# Mutating a minibinder against a Holliday junction resolvase

The target is a Holliday junction resolvase, an enzyme that cuts four-way DNA junctions. Its binding site combines an exposed strand edge with a largely hydrophobic surface of helices and loops.

Target sequence: MGAVRMTHKGKFKDKNAQRYLAYKSAIQWQLKQQLKGHKLFTGPVHVEIWFNMPIPASWSGKKKAEAVGTRHCKKPDIDNLTKGLFDSLNQLIWTDDNQVASMTVYKVYAESPGIEVLVKEVAA

Starting binder, 63 residues: QNEDIQYKGLRSIELPGGRAVVEIIYEDSNGKERRTSKTFDRPPRSPFEFRAMIFEVLLLAAQ

Co-folded model of the target and the binder:
Amino acid sequence: MGAVRMTHKGKFKDKNAQRYLAYKSAIQWQLKQQLKGHKLFTGPVHVEIWFNMPIPASWSGKKKAEAVGTRHCKKPDIDNLTKGLFDSLNQLIWTDDNQVASMTVYKVYAESPGIEVLVKEVAA
Amino acid sequence: QNEDIQYKGLRSIELPGGRAVVEIIYEDSNGKERRTSKTFDRPPRSPFEFRAMIFEVLLLAAQ
């Protein structure tokens, strides 16, 4: 079964969307049953985030090599990326997004695209 | 087997060929840093998919 698009408004589009929502509910139930011993952060945290962005394949090899680690100044916007990440982590890594008291966020070109997140407890 | 763990971080890494690795970094009850990961057929296309992938890796870490 391929990936399913789900609208932000929660509307079902087809049978695959209904199966995707059922899968989501089953995962959330399993999270509650299987992660009882996991400690979510319950106090304030500082989060360090790196959005490691792909280097365009059309660039020359020299330009690609020089780009690694440099600042990425194109779409997507860093604030939109951060919002999406918080939607993924809320009630999974911490109890509530409001616990994130501070953050450092980088968006850079990288050879291995992806996301890195480190979470540190801080004093209230 | 259930052990207290403290999350430290996570990584998502796109691999050649369109796969992705999701890794959870945590501290076990003895204070030792551990890493558990899983390779997926594609990178996440939405926050919901990423959340589901993270959950699968958390389940592996909890075993």
């Amino acid at each position: 079964m391929g990936a399913v698009r789900m609208t932000h408004k929660g509307k079902f589009k087809d049978k695959n969307a209904q199966r995707y929502l059922a899968y989501k509910s089953a995962i959330q139930w399993q999270l509650k049953q299987q992660l009882k011993g996991h400690k979510l952060f319950t106090g304030p945290v500082h989060v360090e985030i790196w959005f490691n962005m792909p280097i365009p394949a059309s660039w020359s090899g020299k330009k690609k090599a020089e780009a690694v680690g440099t600042r990425h100044c194109k779409k997507p916007d860093i604030d939109n990326l951060t919002k999406g990440l918080f939607d993924s982590l809320n009630q999974l890594i911490w109890t509530d997004d409001n616990q994130v008291a501070s953050m450092t966020v980088y968006k850079v070109y990288a050879e291995s695209p992806g996301i890195e997140v480190l979470v540190k407890e801080v004093a209230a | 087997q259930n052990e207290d763990i403290q999350y430290k971080g996570l990584r998502s890494i796109e691999l050649p060929g369109g796969r992705a690795v999701v890794e959870i970094i945590y501290e076990d009850s003895n204070g030792k840093e551990r890493r558990t990961s899983k390779t997926f057929d594609r990178p996440p296309r939405s926050p919901f998919e990423f959340r589901a992938m993270i959950f699968e890796v958390l389940l592996l870490a909890a075993q």

The binder's first strand pairs with the target backbone at Ile115, Val117 and Val119, while its helix lies across target Leu31, Leu35, Ser88 and Leu92. All structures and outcomes here are computed rather than measured, so real binding may differ. Every mutation is in the binder, and each mutant is compared with the working design, the best one so far.

## Phe48 to Glu, Arg51 to Tyr

Changing Phe48 to Glu and Arg51 to Tyr makes predicted binding much weaker, with no reliable placement of the binder. Phe48 rested on target Tyr20, and Arg51 hydrogen-bonded to the backbone of target Ser88 and Asn90. Losing either the aromatic packing or arginine's hydrogen-bond donors could be responsible.

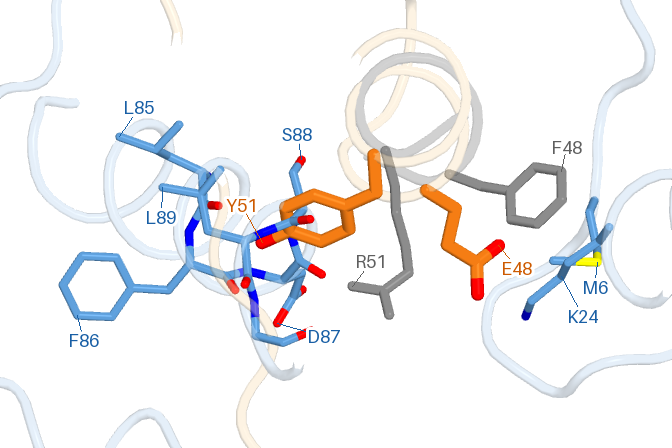
Arg51 to Tyr and Phe48 to Glu overlaid on the earlier pose, with old side chains gray, new ones orange and target residues, including Ser88 and Asn90, blue. Only one of the repeated predictions is pictured each time, with dashes for its possible hydrogen bonds; only those that persist from model to model count as bonds in the text.

## Glu3 to Ser, Ser12 to Leu

With Glu3 to Ser and Ser12 to Leu, predicted binding is stronger, and both are kept. Position 12 retains its backbone hydrogen bond to target Ile115, and leucine adds hydrophobic packing against that residue. This seems the likelier contribution, since position 3 only grazes target Gly37 before and after.

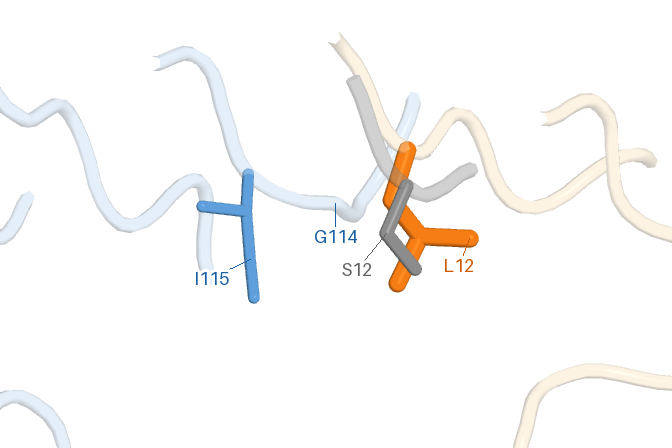
Ser12 to Leu beside target Gly114 and Ile115.

## Ile5 to Gln, Leu12 to Tyr

Ile5 to Gln with Leu12 to Tyr weakens predicted binding. In the loop, Gln5 keeps the backbone hydrogen bond to target Lys39 but loses the one to Gly37. Tyr12 still pairs with target Ile115 and also touches Gly114, so the cost may lie in the loop or in accommodating a larger ring.

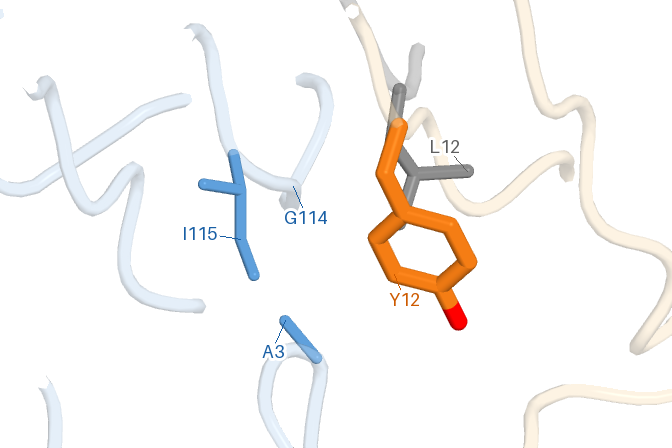
Leu12 to Tyr with target Ala3, Gly114 and Ile115.

## Asp4 to His, Leu10 to Tyr

Modelled binding is far weaker after Asp4 to His and Leu10 to Tyr, and the binder's position becomes uncertain. Asp4 was peripheral, whereas Leu10 met target Val117 through both backbone and side chain. Tyrosine may be too bulky for the middle of this strand pairing.

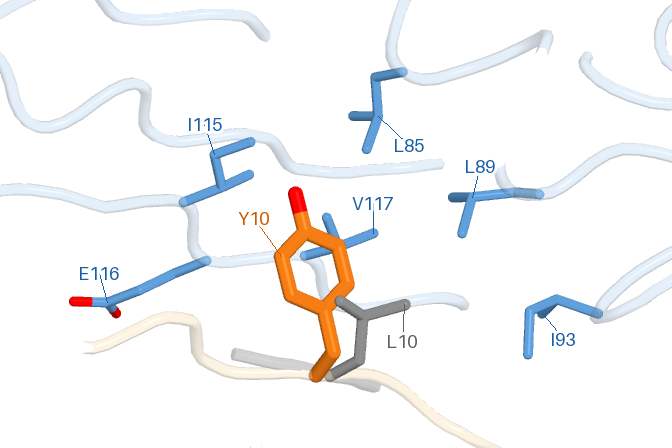
Leu10 to Tyr overlaid on the earlier pose, near target Leu89, Ile93 and Val117.

## Leu12 to Trp, Ala62 to Phe

Leu12 to Trp plus Ala62 to Phe greatly weakens computed binding, leaving no dependable complex. Leu12 lay against target Ile115, and Ala62, at the helix end, just reached target Leu35. Both side chains grow considerably, so crowding at either is plausible.

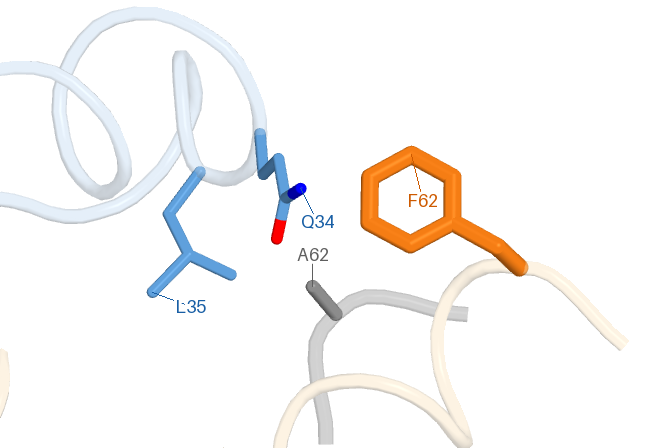
Ala62 to Phe overlaid on the earlier pose, beside target Gln34 and Leu35.

## Arg11 to Thr, Pro47 to Leu

The mutant carrying Arg11 to Thr and Pro47 to Leu is predicted to bind much more weakly and cannot be placed with confidence. Arg11 leaned on target Glu116, and Pro47 on target Asp87. Proline's compact ring may help seat the start of the helix, though the two effects cannot be separated.

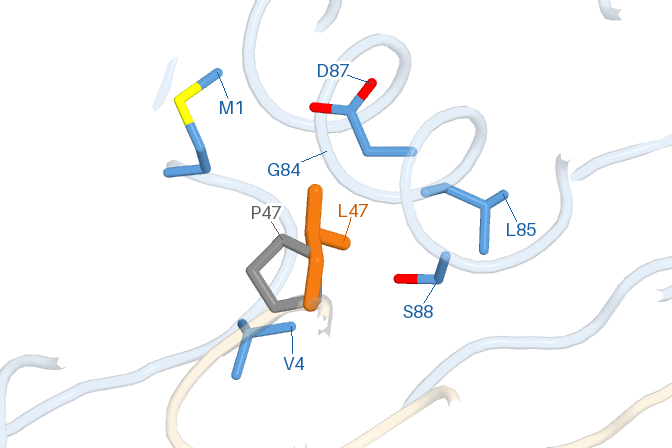
Pro47 to Leu overlaid on the earlier pose, near target Gly84, Asp87 and Ser88.

## Tyr7 to Glu, Ile54 to Met

Tyr7 to Glu and Ile54 to Met give far weaker predicted binding, without a trustworthy pose. Tyr7 covered target Ile93, and Ile54 sat on target Leu92. A carboxylate would suit that hydrophobic surface poorly, and flexible methionine may fit less snugly than isoleucine.

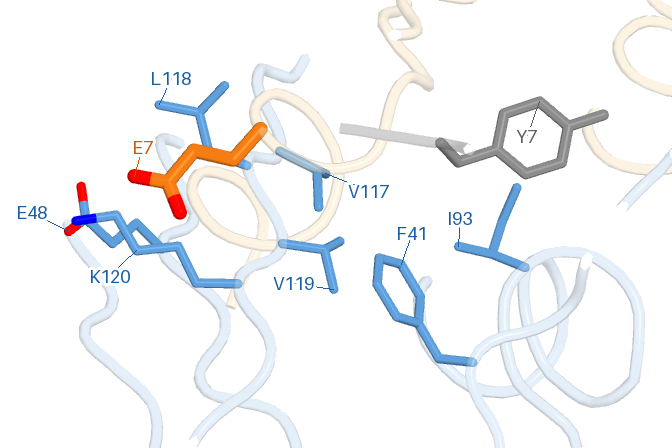
Tyr7 to Glu overlaid on the earlier pose, among target Phe41, Ile93 and Val119.

## Gly17 to Asp, Phe55 to Ala

Predicted binding strengthens with Gly17 to Asp and Phe55 to Ala, and both join the working design. Loop position 17 makes no consistent target contact either way. Phe55 touched target Gln30, Leu31 and Leu35; alanine keeps only Leu31, which binder Leu59 now also reaches. The helix may settle more comfortably, but the contacts do not clearly explain the gain.

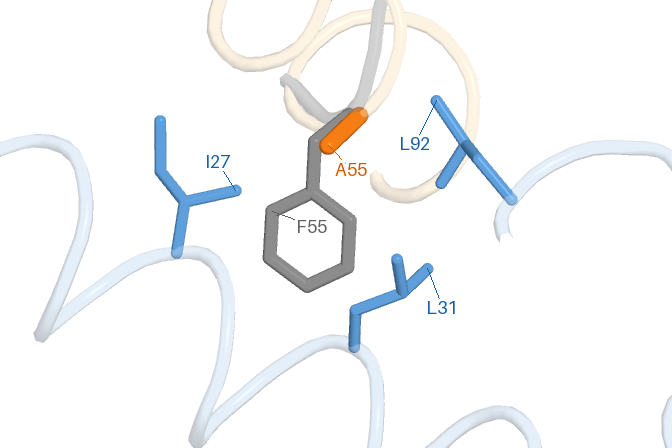
Phe55 to Ala near target Ile27, Leu31 and Leu92, with the old binder overlaid on the new pose.

## Ile5 to His, Arg45 to Glu

Ile5 to His with Arg45 to Glu leaves predicted binding about the same, so neither is kept. Unlike Arg45, Glu45 engages the target, forming a salt bridge with its Arg5 and touching its Lys9. Meanwhile, position 5 loosens against target His38. The effects may cancel, or an exposed salt bridge may be worth little.

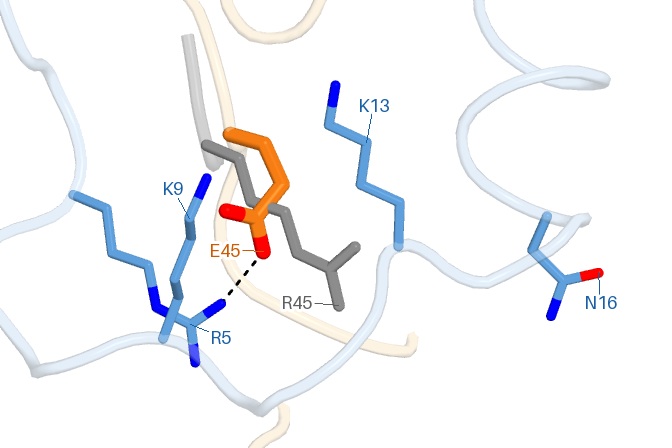
Arg45 to Glu with target Arg5 and Lys9.

## Arg45 to Phe, Leu58 to Ala

Much weaker binding is predicted for Arg45 to Phe with Leu58 to Ala, and no convincing arrangement emerges. Arg45 had no regular partner, but Leu58 rested on target Leu92. Shortening it probably removes useful hydrophobic packing, although the new phenylalanine could also interfere.

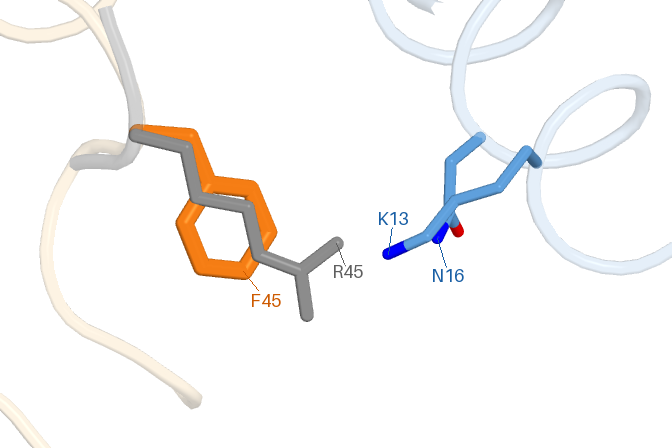
Arg45 to Phe overlaid on the earlier pose, near target Lys13 and Asn16.

## Tyr7 to Phe

Tyr7 to Phe alone strengthens predicted binding and is carried forward. The binder shifts, yet the ring still contacts target Phe41, Ile93 and Val119. Only the hydroxyl has gone, which suggests that this nonpolar patch prefers a ring with no polar group to bury.

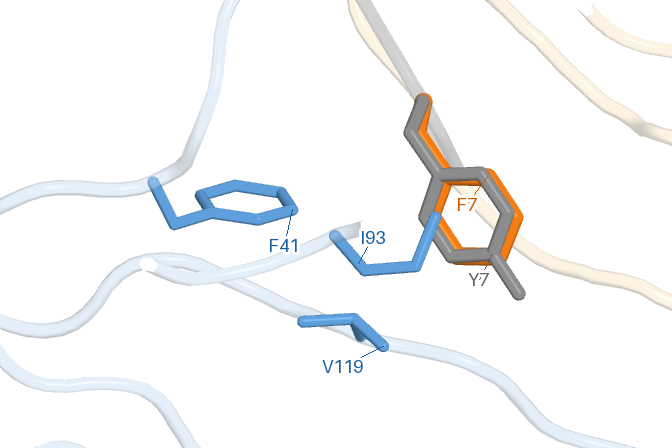
Tyr7 to Phe among target Phe41, Ile93 and Val119.

## Arg11 to Ile

Changing Arg11 to Ile makes little difference to modelled binding, so arginine stays. In the working design it only brushes target Ile115 and Glu116. Isoleucine sits more closely against that glutamate, but a hydrophobic contact with a charged residue probably offers little.

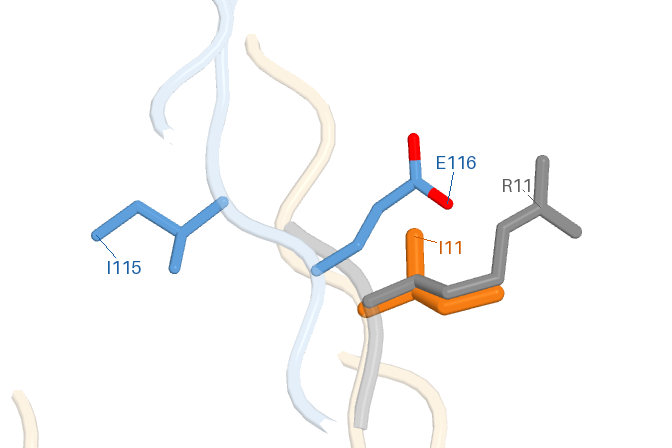
Arg11 to Ile beside target Ile115 and Glu116.

## Ile5 to Thr, Arg51 to Ile

Ile5 to Thr and Arg51 to Ile weaken predicted binding. Ile51 finds new packing against target Tyr20, Lys24 and Ile27, but cannot replace arginine's hydrogen bonds to the backbone of target Asn90 and Gln91. Thr5 loses the backbone bonds to target Gly37 and Lys39. The added packing apparently fails to offset these losses.

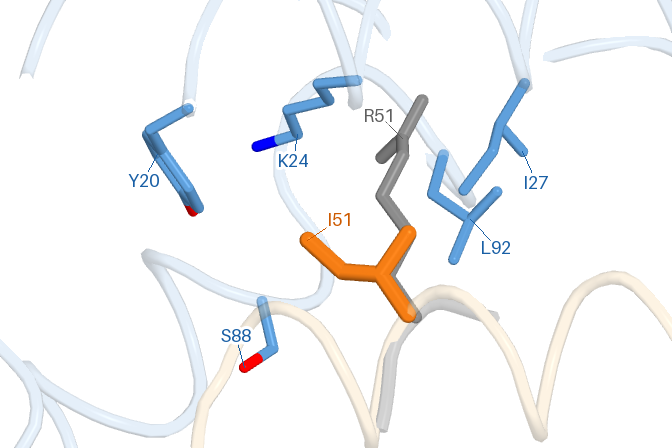
Arg51 to Ile near target Tyr20, Lys24, Ile27 and Ser88, with the old binder overlaid on the new pose.

## Phe7 to Asp, Arg51 to Ala

After Phe7 to Asp and Arg51 to Ala, computed binding is weaker. The binder moves, and Asp7 leaves the hydrophobic patch for target Lys120. Ala51 still touches target Ser88, but gives up packing against target Leu92 and the hydrogen bonds to that loop. Either mutation could account for the decline.

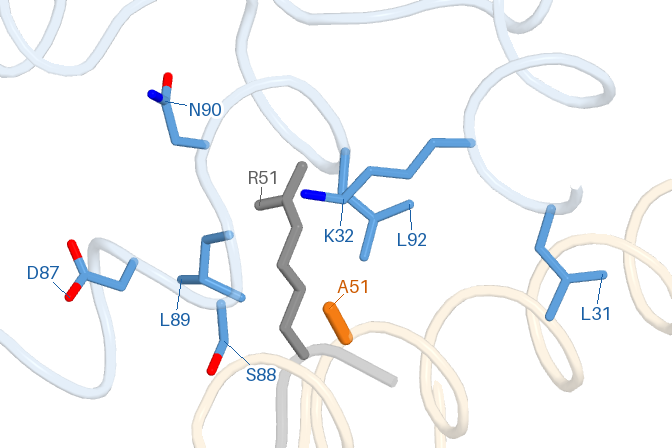
Arg51 to Ala with target Ser88, Asn90 and Leu92.

## Gln6 to Ile, Leu58 to Thr

Gln6 to Ile combined with Leu58 to Thr yields weaker predicted binding. Position 6 stays against target Phe41, while the shorter, polar Thr58 loses target His38 and Leu92. The binder shifts, and its Ile5 loses its backbone hydrogen bonds. As with alanine earlier, position 58 is the likelier cause.

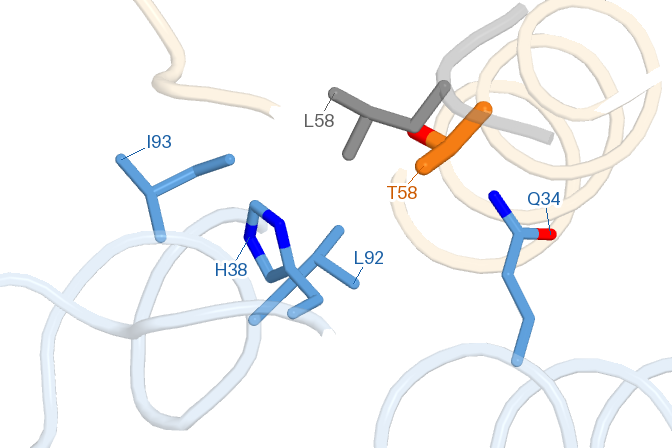
Leu58 to Thr near target His38 and Leu92.

## Arg51 to Lys, Ala55 to Met

Predicted binding is essentially unchanged by Arg51 to Lys and Ala55 to Met, and neither is adopted. Lysine keeps the hydrogen bond to target Asn90, though not Gln91. Met55 spreads over target Gln28, Leu31, Lys32, Leu35 and Leu92, where alanine made scant contact. Lysine may be an adequate substitute, or methionine may compensate for it.

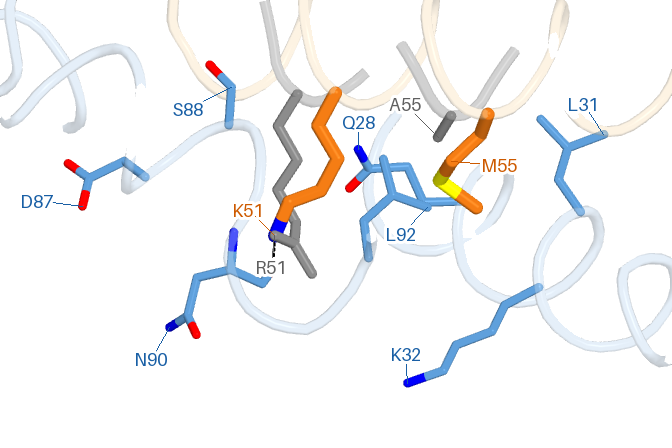
Arg51 to Lys and Ala55 to Met with target Gln28, Leu31, Asn90 and Leu92.

## The final design

The best design carries Glu3 to Ser, Tyr7 to Phe, Ser12 to Leu, Gly17 to Asp and Phe55 to Ala. Its predicted binding is far stronger than the starting binder's, and its interface is confidently modelled.

Final sequence: QNSDIQFKGLRLIELPDGRAVVEIIYEDSNGKERRTSKTFDRPPRSPFEFRAMIAEVLLLAAQ

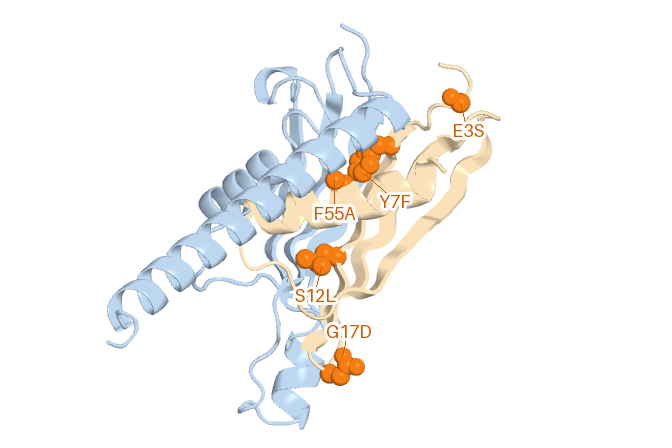
The final complex, with the target pale blue, the binder pale orange and side chains that differ from the start as orange spheres.

## What this target wants

The predictions favor a binder whose backbone pairs with the target from Pro113 to Val119, with binder Ile5 adding backbone bonds to target Gly37 and Lys39. Along the binder strand, they favor phenylalanine at 7 and leucine at 10 and 12. Only Phe7's benefit is isolated; the other preferences are inferred from paired mutations.

On the binder helix, they favor Pro47 and Phe48 at the start, Ile54 and Leu58 against target Leu92, and a long hydrogen-bond donor at 51, arginine or perhaps lysine, to reach the target backbone at Asn90. Binder position 55 can be small, and extra contacts from 11 or 45 bring no evident gain.

The changes to avoid appear to be acids at binder position 7, large aromatics at 10, 12 or 62, short side chains at 58, and any trade of the hydrogen bonds at 51 for packing alone.